# Tuning an antibody Fv against a bacterial cupin

The starting design is an antibody Fv, modelled with its heavy and light chain loops resting on the strands and loops of a bacterial cupin type-2 domain-containing protein. All structures and outcomes here come from computation, and none has been measured.

Target: MLTGLHGEKMMMALNATLPGHTVPLHSHPHEQVGMVYAGKAALRIGDEERTVQKGDFYRIPANTPHSDTCVGDEPFVMLDIFYPVREDFIEKFKRVP

Starting design: VH: QVQLVQSGAEVKKPGSSVKVSCKASGGTRSLKIASWVRQAPGQGLEWMGWIIFKYDLTNYAQKFQGRVIITADESSNTAYMELNSLKSEDTAVYYCAKDSRLKKKDDGDKKGYAIDIWGQGTMVTVSS VL: DIVLTQTPLSLPVSLGDQASISCRSSQSLDTGYFGSNLHWYLQKPGQSPKLLIYKTSNRASGVPDRFSGSGSGTDFTLKISRVEAEDLGVYFCSQGAHGSPTTFGAGTKLELK

Binder residues carry H: for the heavy chain or L: for the light chain, and target residues have no prefix. Numbering is sequential along each chain and follows no antibody convention.

H:I33, H:W50 and H:I52 gather around L18, while H:Y55 and H:L57 cover a patch including L14, Y37 and V77. In CDR-H3, H:R101 and H:K111 form salt bridges with D73, and H:Y113 hydrogen-bonds to it. CDR-L3 runs beside H21 and P24. Each mutant is built on and compared with the template, the best design so far.

## Mutant 1

W to S at position H:50, T to S at position H:58 and D to N at position H:109 together rank worse. The mutant cannot be placed reliably on the target. Of the original residues, only H:W50 has a steady contact, against L18. Losing its large ring is a plausible cause, though the substitutions are not separated here.

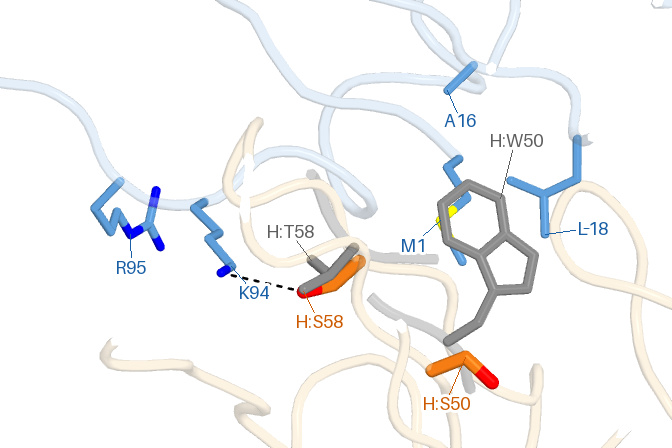
W to S at H:50 and T to S at H:58 near M1, A16 and L18, with old side chains gray, new ones orange and target residues blue. Only one of the repeated predictions is pictured each time, with dashes for its possible hydrogen bonds; the text goes by what most predictions agree on, which may be fewer bonds.

## Mutant 2

D to S at position H:109 leaves predicted binding about the same. Neither side chain touches the target consistently, so this CDR-H3 charge appears dispensable. The template stays.

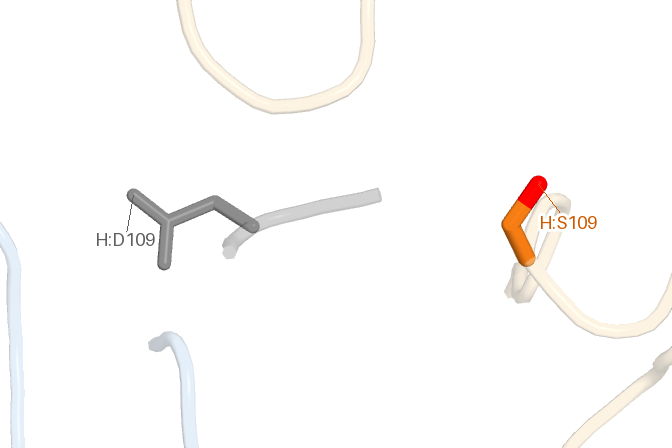
D to S at H:109, with the old binder laid onto the new pose and no target residue close enough to draw.

## Mutant 3

K to Y at position H:111 is predicted to weaken binding. The lysine forms a salt bridge with D73, and no dependable pose emerges without it. Tyrosine has no positive charge to offer this acidic loop residue, which probably explains the loss.

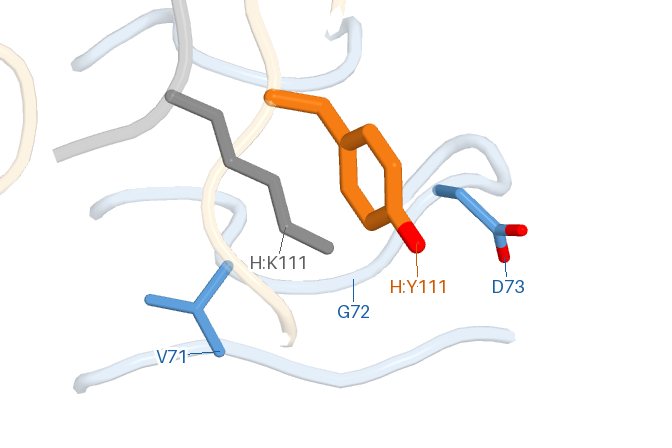
K to Y at H:111 beside V71, G72 and D73.

## Mutant 4

The calculation disfavors A to P at position L:97. The alanine lies against H21, whereas the mutant's placement is uncertain. Proline restricts the backbone and lacks an amide hydrogen, either of which could keep CDR-L3 from fitting along the target strand.

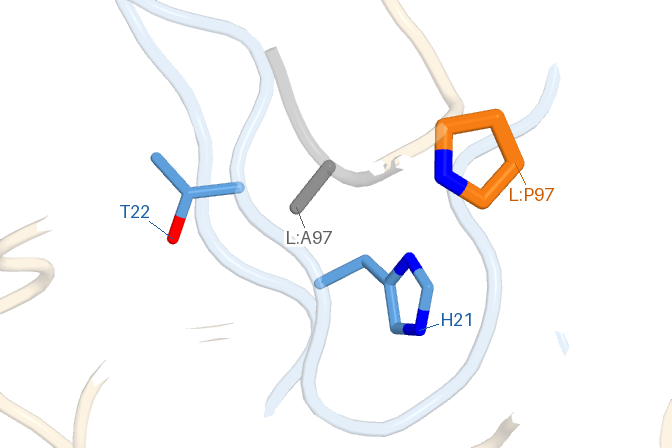
A to P at L:97 beside H21 and T22.

## Mutant 5

W to F at position H:50 ranks far worse. The tryptophan rests on L18, and with phenylalanine the complex has no trustworthy pose. Since the serine-containing mutant also ranks worse, the site seems to need the size or shape of the indole, beyond aromatic character alone.

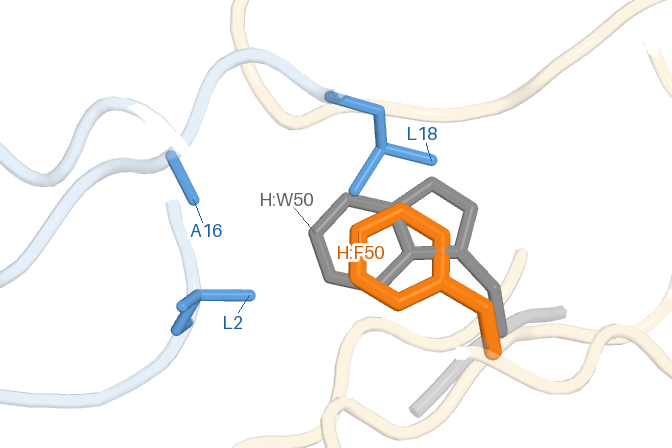
W to F at H:50 near L2, A16 and L18.

## Mutant 6

Y to E at position H:113 is predicted to weaken binding greatly. The tyrosine covers P19 and G20 and hydrogen-bonds to D73, while the mutant's position is unresolved. Glutamate would bring a negative charge near D73, so repulsion is a reasonable inference.

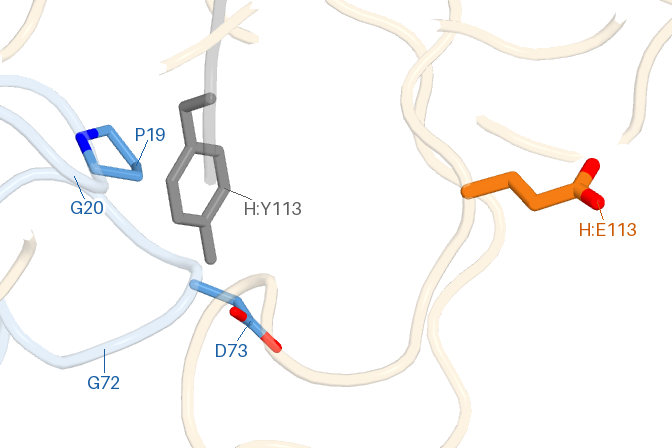
Y to E at H:113, with the variant laid onto the earlier pose near P19, G20 and D73.

## Mutant 7

F to T at position L:34, G to N at position L:99 and P to V at position L:101 together rank better, and become the template. Where L:G99 only grazes T22 and P24, L:N99 makes a backbone-to-backbone hydrogen bond with T22 and lies against P24. L:T34 brushes G20, where the phenylalanine had no steady contact, and neither residue at L:101 engages the target.

Elsewhere, H:I33 loses P75, H:Y113 loses G20 and L:T31 loses T22. The new backbone pairing may outweigh these losses, but no substitution can be credited alone.

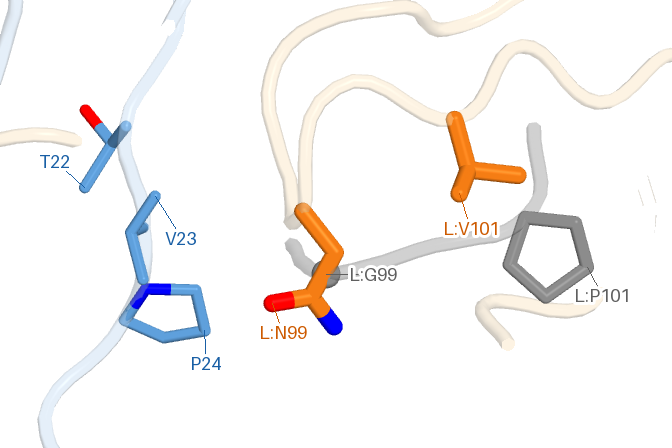
G to N at L:99 and P to V at L:101 near T22, V23 and P24.

## Mutant 8

Y to H at position L:33 makes little difference to the ranking. The template's tyrosine touches T69 and V71, while histidine finds no lasting partner. That CDR-L1 contact apparently contributes little, and the template is unchanged.

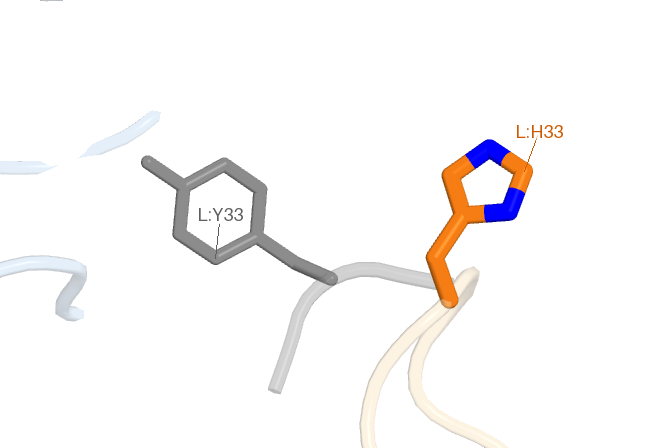
Y to H at L:33, with the old binder laid onto the new pose and no target residue close enough to draw.

## Mutant 9

With Y to S at position H:113, predicted binding holds roughly level. The ring's contacts with P19 and D73 give way to a backbone hydrogen bond with P19. L:H98 also gains P24, and L:S100 hydrogen-bonds to H21, perhaps compensating.

A small neutral residue is thus tolerated, which suggests that glutamate's charge was the difficulty in mutant 6, although the templates differ. Tyrosine is retained.

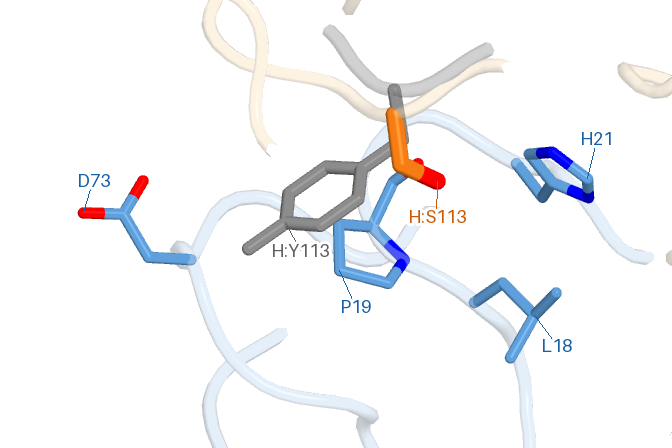
Y to S at H:113 among L18, P19, H21 and D73.

## Mutant 10

A to Q at position L:97 is favored by the calculation and carried forward. Glutamine preserves the backbone hydrogen bond that alanine makes with T22 in this template, and adds a hydrogen bond to the G20 backbone. H:I33 regains P75, and L:H98 takes over from L:N99 against P24.

Unlike proline, glutamine keeps an ordinary backbone and offers a polar side chain, which likely suits this strand's exposed peptide groups.

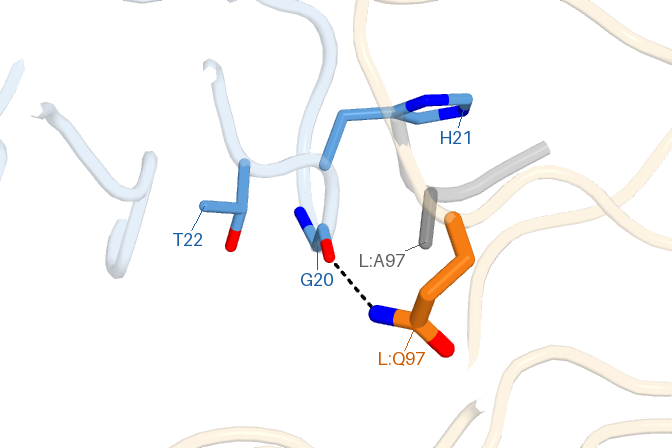
A to Q at L:97 beside G20, H21 and T22.

## Mutant 11

Y to E at position H:55 ranks worse. Glutamate still reaches Y37 and V77 but loses the tyrosine's contact with A38. This largely nonpolar patch probably suits a broad ring better than a carboxylate, which is costly to withdraw from water.

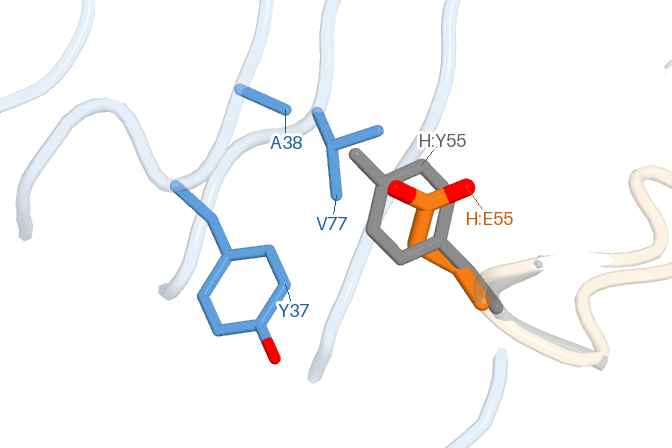
Y to E at H:55 against Y37, A38 and V77.

## Mutant 12

R to T at position H:101 is predicted to strengthen binding, and joins the template. The arginine's salt bridge with D73 disappears, and threonine only skims that residue. H:Y113 gains L18, while H:L57 loses V77 and L:Q97 loses its bond to G20.

These contacts do not readily explain the gain. Possibly H:K111 already satisfies D73, and a shorter neighbor lets the loop settle.

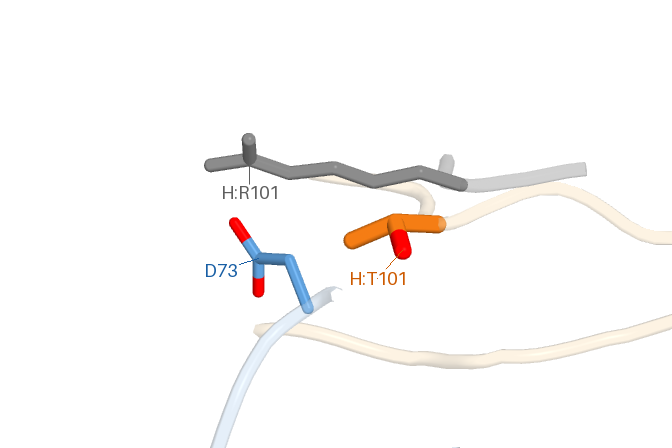
R to T at H:101 beside D73.

## Mutant 13

Y to L at position L:33 is neither favored nor disfavored to any clear degree. In this template the tyrosine has no steady target contact, and leucine makes none either. As with histidine, the position appears permissive, and the template stands.

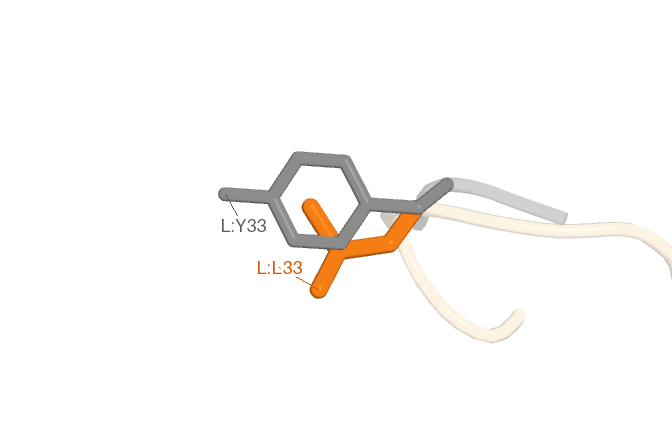
Y to L at L:33, with no target residue close enough to draw.

## Mutant 14

L to K at position H:57, Y to N at position H:113 and G to F at position L:96 together rank far worse. No reliable pose remains. In the template, H:L57 touches T3 and L14, H:Y113 covers L18 and P19, and the L:G96 backbone hydrogen-bonds to H21.

Lysine may put a charge against a nonpolar surface, phenylalanine may crowd CDR-L3, and asparagine gives up the ring contacts. Their separate effects are unknown.

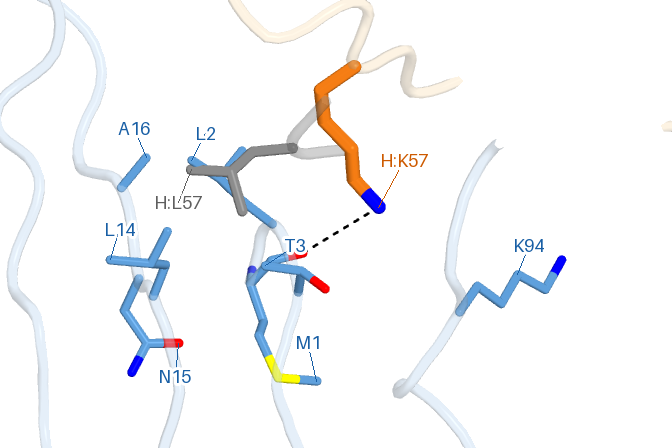
L to K at H:57 near T3, L14 and A16.

## Mutant 15

The calculation favors L to I at position H:57, G to S at position L:96 and S to N at position L:100, which together form the new template. Isoleucine keeps L14 and exchanges T3 for A16. L:S96 preserves the backbone bond to H21. L:N100 retains the serine's hydrogen bonds to H21 and the L18 backbone, and also reaches the A16 backbone, though close packing with L18 is lost.

H:Y113 and L:H98 gain contacts with H21, while L:N37 loses its bond to G20. Keeping H:57 nonpolar and L:96 small while extending the polar network may explain the result, but the credit belongs to the set.

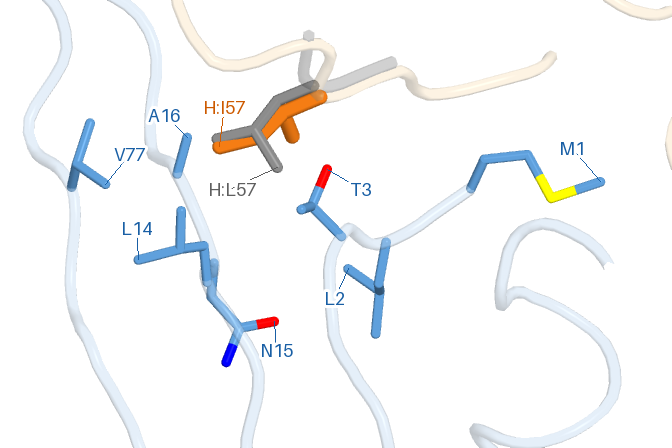
L to I at H:57 near T3, L14 and A16.

## What the target wants

Mutant 15 is the best design overall, combining the substitutions of mutants 7, 10, 12 and 15. It ranks far better than the start, and its interface is predicted with confidence.

Final design: VH: QVQLVQSGAEVKKPGSSVKVSCKASGGTRSLKIASWVRQAPGQGLEWMGWIIFKYDITNYAQKFQGRVIITADESSNTAYMELNSLKSEDTAVYYCAKDSTLKKKDDGDKKGYAIDIWGQGTMVTVSS VL: DIVLTQTPLSLPVSLGDQASISCRSSQSLDTGYTGSNLHWYLQKPGQSPKLLIYKTSNRASGVPDRFSGSGSGTDFTLKISRVEAEDLGVYFCSQSQHNNVTTFGAGTKLELK

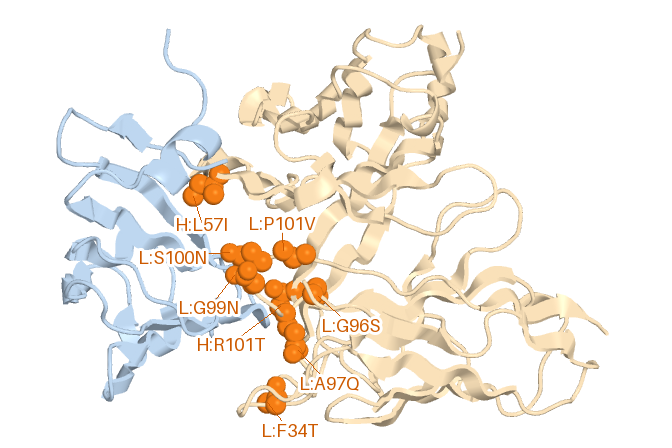
The final complex, with the target pale blue, the binder pale orange and side chains that differ from the start as orange spheres.

The predictions favor a nonpolar heavy chain surface: tryptophan at H:50 against L18, flanked by H:I33 and H:I52, tyrosine at H:55 over Y37 and V77, and an aliphatic residue at H:57 beside L14. At D73 they favor lysine at H:111, with threonine preferred to arginine at H:101.

Along the target from A16 to P24, they favor a CDR-L3 rich in hydrogen bonds involving the backbone. Glutamine suits L:97, while serine at L:96 and asparagines at L:99 and L:100 are supported only in combinations. H:109 and L:33 tolerate the replacements tried.

The calculation argues against shrinking H:W50, replacing H:K111 with tyrosine, placing glutamate at H:55 or H:113, and putting proline at L:97. Charge at H:57 and bulk at L:96 are also suspect, though neither is tested alone.